Researcher: How can a nanobody grip a largely helical patch where greasy side chains lie among serines, glycines and charged groups? The target is the anti-sigma F factor antagonist from Eubacteriales.

Target sequence: MKIECKKINRTLLVKLYGEIDHHYTEDIRDKIDREFNKQGCNNIILDFEDVGFMDSSGIGMIIGRYKIAQEKGGKACAFGLKDNAKRIFDMSGLNKLIACFQTKEEAINSI

Starting nanobody: QVQLVESGGGLVQPGRSLRLSCAASGYTIEYAVMAWYRQAPGKQRELVASINLVDETEYADSVKGRFTISRDNGKNTVYLQMNSLKPEDTAVYYCNVVLRNYWGQGTQVTVSS

Here is the predicted structure of the unmutated complex.
């Protein structure tokens, strides 16, 4: 499984794994959207602790989830980015849309 | 299948302008980091310009103020507007999808009297 979802109040916590690329992007998107709507969430927190790479397909999927949270009046943020994944996140410009924190606790407290 | 097709190159006199295009197929560029590189004869390929998903741009020092990278997501195309061309801009120009390392075949730009 490349993805795990967990509800915390009105926030969907999404843990991602490995390489977030075009092979898995549609499945990841579909699962996040189903859980977000089914659980009645407004906010999304993305856990990148086990993510080593992402491409433009994965970045687009993440932006789509940011926009969905925004449409519900909520926020999206991330935590646990390190090494190559952090470099990609920052170089792509995703860090200008989605706040990133070092720890899960910081991300939860920011919402 | 991802394809990047550059066009718009040619022979021009110093001080003139060209606009290069890079049409992508099989890949949506909207959230990509897209770049233009160039390679002159006997030299290594060098970054010219890049653009990210929020339209933040970076340029090589040698082209700042003269070149502008842009994109049209509706046409899935990236552009390089090259103004005030100099002989040292002579090179093959390549379009690149940075994170996937996809390359076009290149388009020749020659600036000479």
């Amino acid at each position: 499984m490349k993805i795990e979802c967990k509800k915390i109040n009105r926030t969907l916590l999404v843990k991602l794994y490995g390489e977030i690329d075009h092979h898995y992007t549609e499945d990841i998107r579909d699962k996040i959207d189903r859980e977000f709507n089914k659980q009645g969430c407004n906010n999304i927190i993305l856990d990148f602790e086990d993510v080593g790479f992402m491409d433009s397909s994965g970045i687009g999927m993440i932006i789509g989830r940011y926009k969905i949270a925004q449409e519900k009046g909520g926020k999206a943020c991330a935590f646990g980015l390190k090494d190559n994944a952090k470099r990609i996140f920052d170089m792509s410009g995703l860090n200008k849309l989605i706040a990133c924190f070092q720890t899960k606790e910081e991300a939860i407290n920011s919402i | 299948q991802v394809q990047l097709v550059e066009s718009g190159g040619g022979l021009v006199q110093p001080g003139r302008s060209l606009r290069l295009s890079c049409a992508a197929s099989g890949y949506t560029i909207e959230y990509a980091v897209m770049a233009w590189y160039r390679q002159a004869p006997g030299k290594q390929r060098e970054l010219v310009a890049s653009i990210n998903l929020v339209d933040e741009t970076e340029y090589a020092d040698s082209v700042k103020g003269r070149f502008t990278i842009s994109r049209d997501n509706g046409k899935n195309t990236v552009y390089l507007q090259m103004n005030s061309l100099k002989p040292e801009d002579t090179a093959v120009y390549y379009c690149n999808v940075v994170l996937r390392n996809y390359w076009g075949q290149g388009t020749q730009v020659t600036v000479s009297s």

Modeller: It has to cover the nonpolar surface while finding partners for the polar groups. All structures and binding outcomes here are computed, not measured. Numbering runs sequentially along each chain, and each variant is compared with the parent, the best design so far.

Researcher: With V54->L in CDR2 and R100->E in CDR3, is predicted binding stronger or weaker?

Modeller: Much weaker. In the parent, V54 lies against target K96 and L97, while R100 forms a salt bridge with target D55 and a hydrogen bond with H22. Reversing that charge may cost something here, but the variant has no reliable pose to show it.

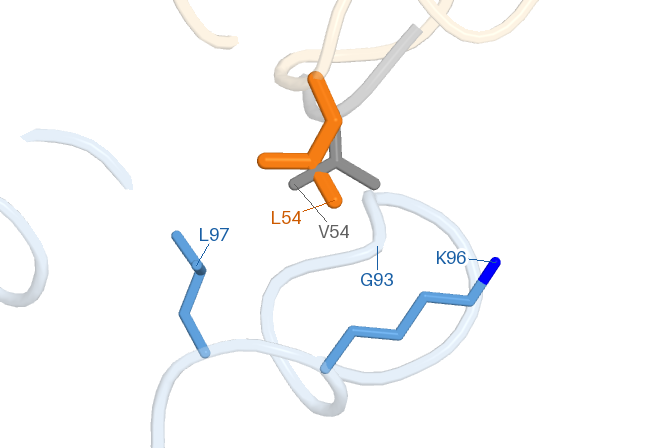
V54->L near target G93, K96 and L97, with the old side chain gray, the new one orange and target residues blue. These views use one predicted model apiece and draw its polar contacts as dashes; the text goes by what most predictions agree on, which may be fewer bonds.

Researcher: Does L53->F with V54->L, both in CDR2, outperform the parent in predicted binding?

Modeller: No, it underperforms. L53 nestles against target I63, S92 and G93, with a backbone hydrogen bond to S92. Both replacements add bulk, but their placement is uncertain.

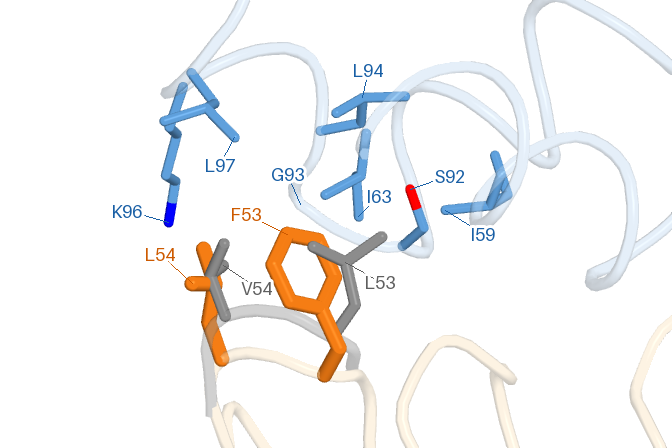
L53->F and V54->L near target I63, S92, K96 and L97.

Researcher: For L99->G and R100->F in CDR3, what is the direction of any computed change in binding?

Modeller: Sharply downward. Glycine removes the side chain covering target I88 and M91, and phenylalanine cannot pair with target D55. Either loss could matter; no dependable pose emerges.

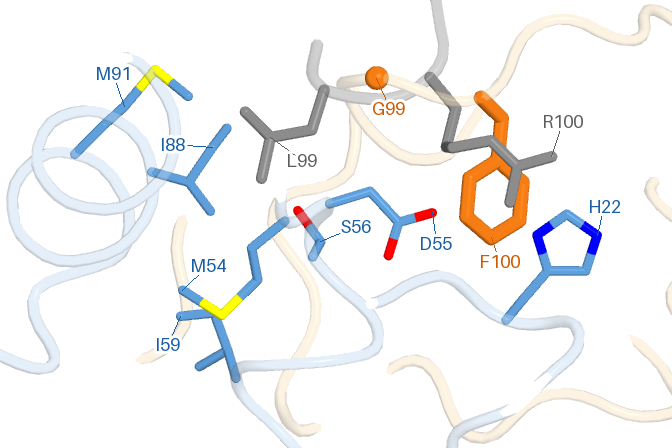
L99->G and R100->F near target D55, I88 and M91.

Researcher: Which way does predicted affinity move with N52->S in CDR2 and R100->T?

Modeller: Far downward. N52 hydrogen-bonds to the backbone of target M91 and touches S92. Serine may be too short for that, and threonine gives up the salt bridge, though the binding geometry is unresolved.

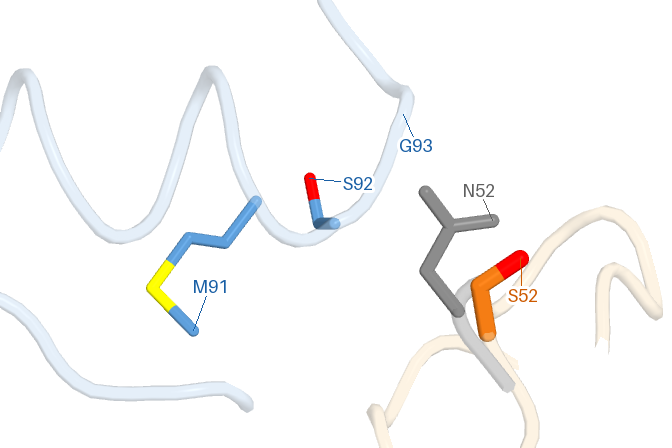
N52->S near target M91, S92 and G93.

Researcher: Would A32->H in CDR1 with N52->F make a stronger or weaker predicted binder?

Modeller: A much weaker one. A32 only grazes target S56, and phenylalanine lacks the hydrogen-bonding amide of N52. The rings might crowd the interface, but there is no trustworthy pose.

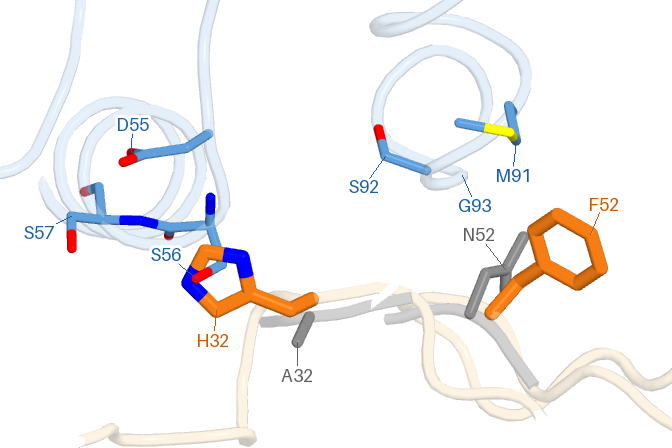
A32->H and N52->F near target S56, M91 and S92, with the variant overlaid on the parent's pose.

Researcher: Is L53->F with L99->G predicted to outperform the parent?

Modeller: No, it underperforms badly. With no settled pose, I can only suspect the glycine, which again takes away the cover over target I88 and M91.

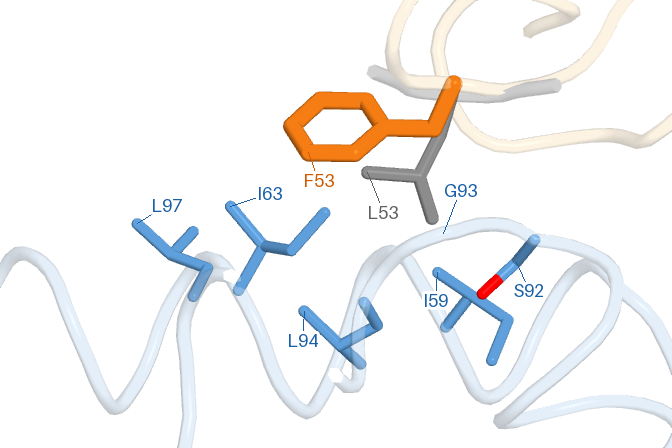
L53->F near target I63, S92, G93 and L97.

Researcher: For Y27->N in CDR1 and E56->Y in CDR2, does modelled binding change direction?

Modeller: It deteriorates greatly. Y27 hydrogen-bonds to target S56, and binder E56 forms a salt bridge with target K96. Tyrosine cannot replace that charge, a plausible cost, although the new contacts are uncertain.

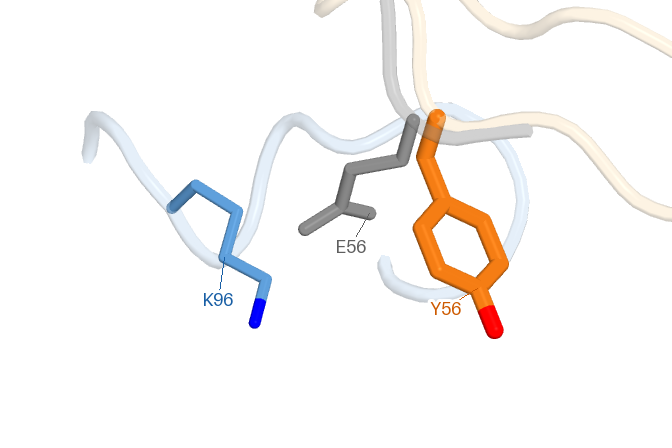
E56->Y beside target K96.

Researcher: Where does predicted affinity go with L53->F and L99->I?

Modeller: Strongly upward, and this becomes the parent. Binder F53 keeps target I63 and G93 and reaches L97, giving up the backbone bond to S92. I99 keeps target I88 and trades M91 for the target's own F53.

Elsewhere, Y31 gains target S56 and I59, R100 exchanges its bond to H22 for a salt bridge with D21, and V54 eases away from K96. The ring and the branched isoleucine seem to fit the nonpolar surface well together, since the ring did not help in its earlier pairings.

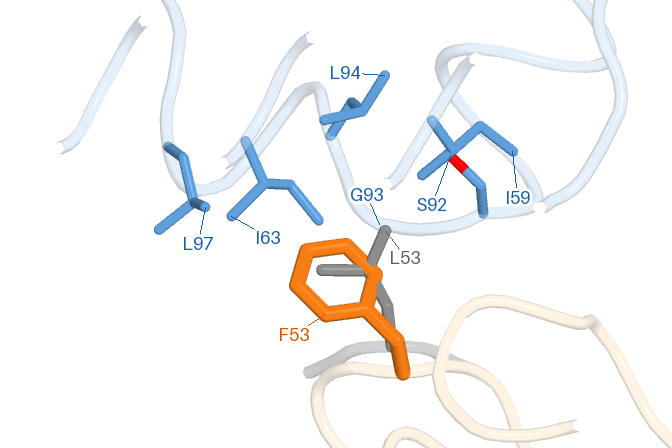
L53->F near target I63, G93 and L97.

Researcher: Do N52->L and I99->V give stronger or weaker predicted binding?

Modeller: Far weaker. Leucine resembles asparagine in size but cannot hydrogen-bond to the target's M91 backbone, and valine offers target F53 and I88 less surface. Without a credible pose, the cause stays open.

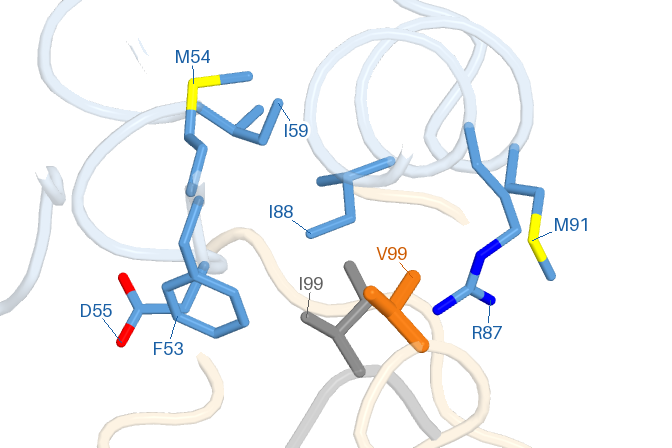
I99->V near target F53, I88 and M91.

Researcher: Does F53->L with V54->Q outperform the parent in the predictions?

Modeller: No, it falls far short. The ring that reaches target L97 is gone, and a polar group replaces a valine that only brushes target G93 and K96. I suspect the missing ring, but the complex is poorly defined.

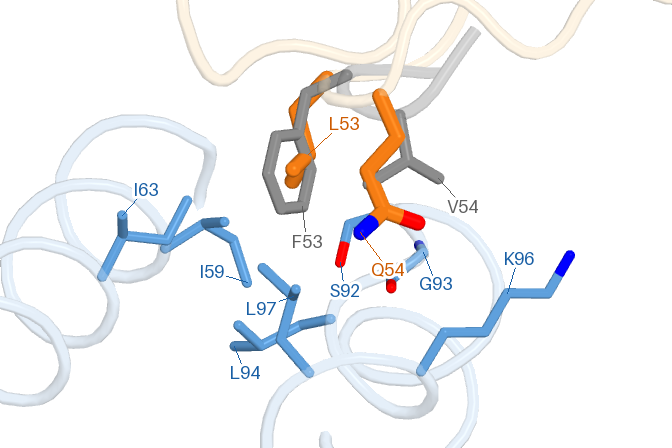
F53->L and V54->Q near target I63, G93, K96 and L97.

Researcher: For F53->L and I99->M, what direction does computed binding take?

Modeller: Steeply downward. L53 regains the backbone bond to target S92 and touches L94, but loses L97. M99 meets target D55, I59 and I88 while losing target F53. Contacts remain plentiful, so their shape may matter more than their number.

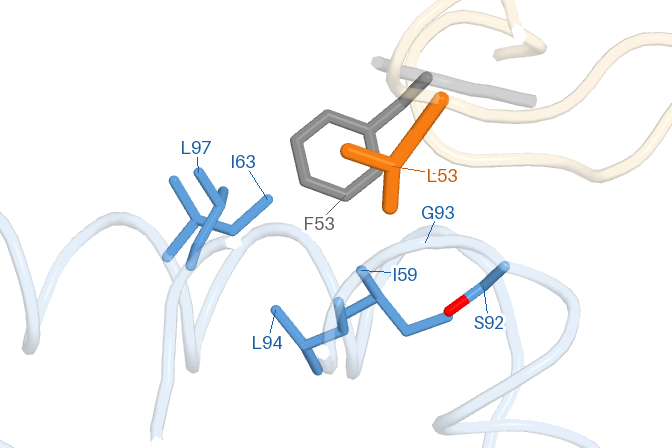
F53->L near target I63, S92, L94 and L97.

Researcher: How does predicted affinity move with Y31->L in CDR1 and R100->N?

Modeller: Far downward. Y31 lies across target S56, I59, G60 and I63, which leucine merely skims. N100 hardly reaches target D55, and the salt bridges to D21 and D55 disappear. Both shorter side chains appear to leave gaps.

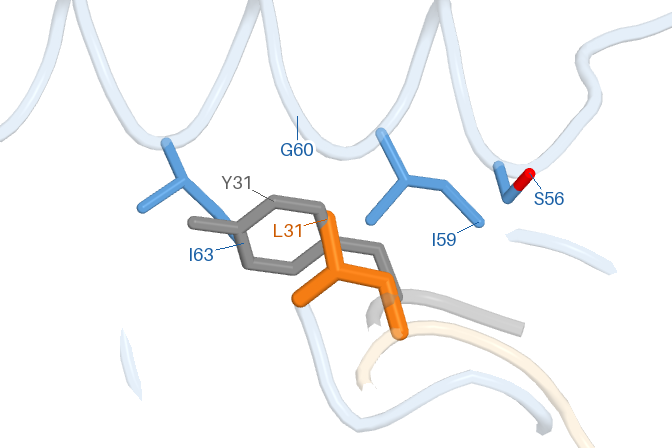
Y31->L near target S56, I59, G60 and I63.

Researcher: With A32->S and N52->T, is the expected binding stronger or weaker?

Modeller: Much weaker. Serine adds a hydroxyl near target S56, and threonine may not reach the target's M91 backbone as asparagine does. The pose is too uncertain to confirm that.

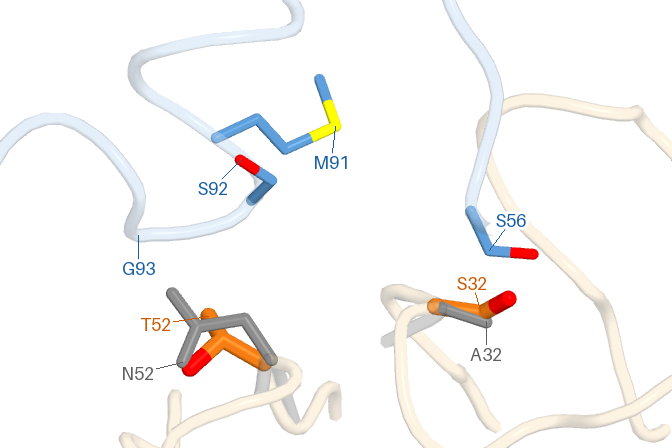
A32->S and N52->T near target S56, M91 and S92, with the variant overlaid on the parent's pose.

Researcher: Is Y27->M with I99->V predicted to outperform the parent?

Modeller: No, they perform about alike, and the parent stays. M27 loses the hydrogen bond to target S56, while V99 still meets target F53 and I88. That bond looks dispensable, and valine's tolerance here points to N52->L as the earlier liability.

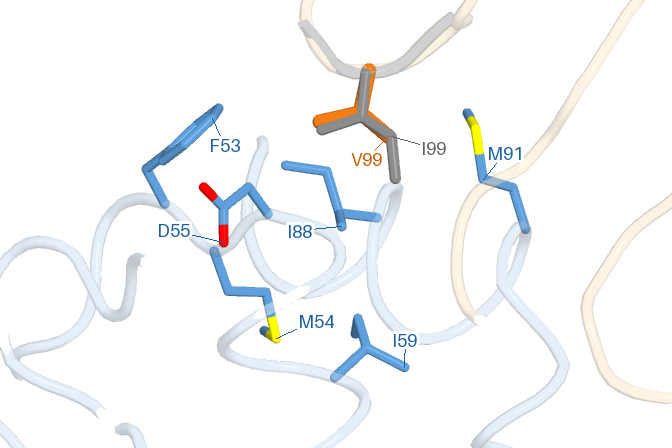
I99->V near target F53 and I88.

Researcher: For V33->P in CDR1 and N52->G, in which direction does modelled binding shift?

Modeller: Heavily downward. Both positions face target M91 and S92. Proline constrains the backbone and glycine removes the amide, so either could unsettle this patch; no convincing pose results.

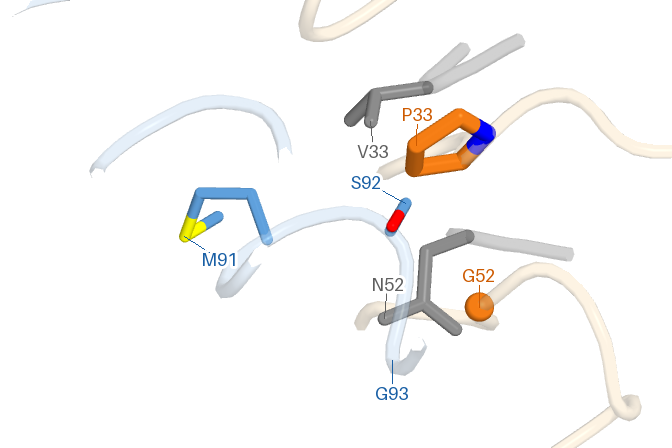
V33->P and N52->G near target M91, S92 and G93.

Researcher: Which way does predicted affinity move with V98->L and R100->K in CDR3?

Modeller: Far downward. L98 presses on target M91, which valine only grazes. K100 keeps the salt bridge to target D55 but loses D21 and target F53. Positive charge alone appears insufficient, though the larger leucine could also be responsible.

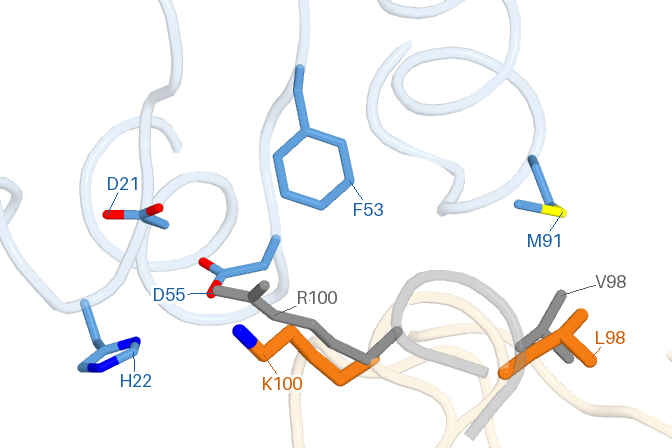
V98->L and R100->K near target D21, F53, D55 and M91.

Researcher: Would Y31->H with I99->L be a stronger or weaker binder, as modelled?

Modeller: Much weaker. H31 keeps target G60 and I63 but loses S56 and I59. L99 swaps target F53 for M91, and R100 loses target D21 and F53. These contacts resemble the starting design's, suggesting that the ring at binder position 53 is not enough by itself.

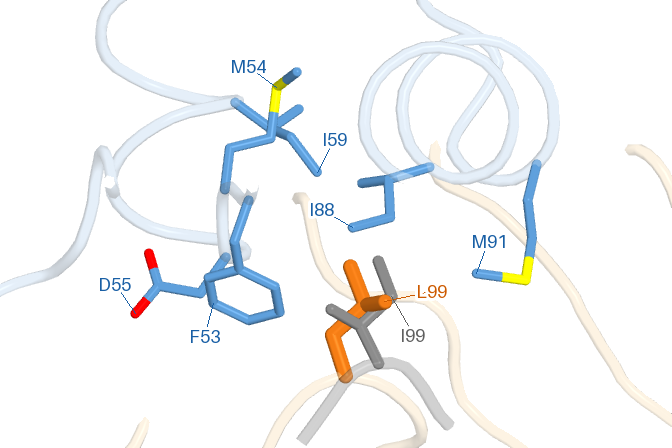
I99->L near target F53, I88 and M91.

Researcher: On this parent, does V54->L with R100->E come out ahead in predicted binding?

Modeller: Yes, it outperforms, and both substitutions are kept. L54 makes fuller contact with target G93 and K96. E100 gives up the salt bridges but hydrogen-bonds to the side chain and backbone of target S56, while Y31 loses S56 and I59.

The gains apparently outweigh the like charge of nearby target D55. This same pair fares very poorly on the starting design, so its benefit seems to depend on binder F53 and I99.

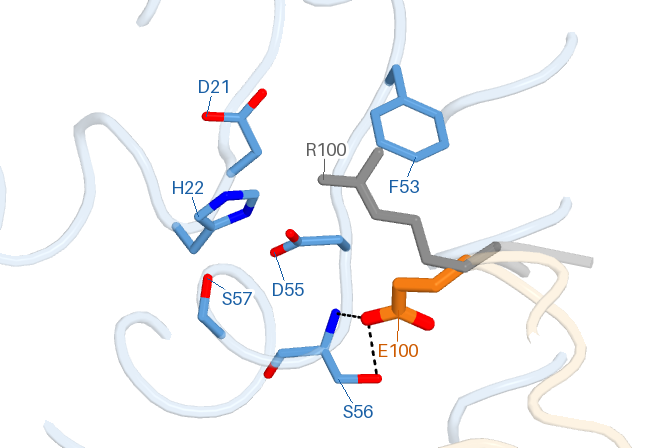
R100->E near target D21, D55 and S56.

Researcher: Which design is best overall?

Modeller: The one carrying L53->F, V54->L, L99->I and R100->E. It has a confidently modelled interface and is predicted to bind far better than the start.

Final sequence: QVQLVESGGGLVQPGRSLRLSCAASGYTIEYAVMAWYRQAPGKQRELVASINFLDETEYADSVKGRFTISRDNGKNTVYLQMNSLKPEDTAVYYCNVVIENYWGQGTQVTVSS

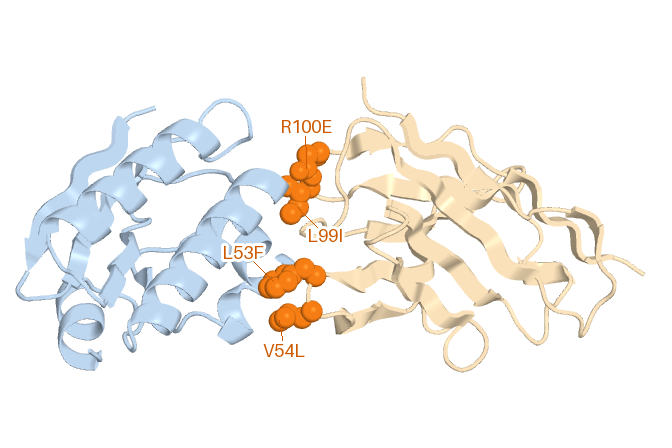
The final complex, with the target pale blue, the binder pale orange and side chains that differ from the start as orange spheres.

Researcher: What does this target want from a binder?

Modeller: The predictions favor phenylalanine at binder position 53, against target I63 and L97, together with a beta-branched residue at 99, isoleucine or perhaps valine, against target F53 and I88. With those in place, they favor leucine at 54 beside target K96, paired with glutamate at 100 bonding to target S56.

They also favor keeping N52 for the target's M91 backbone, V33 against M91, Y31 over target G60 and I63, and E56 opposite target K96. Position 27 looks more forgiving. Avoid replacing N52, shrinking Y31, or putting glycine at 99, and be wary of leucine or methionine there. Because substitutions come in pairs, each single-position preference remains an inference.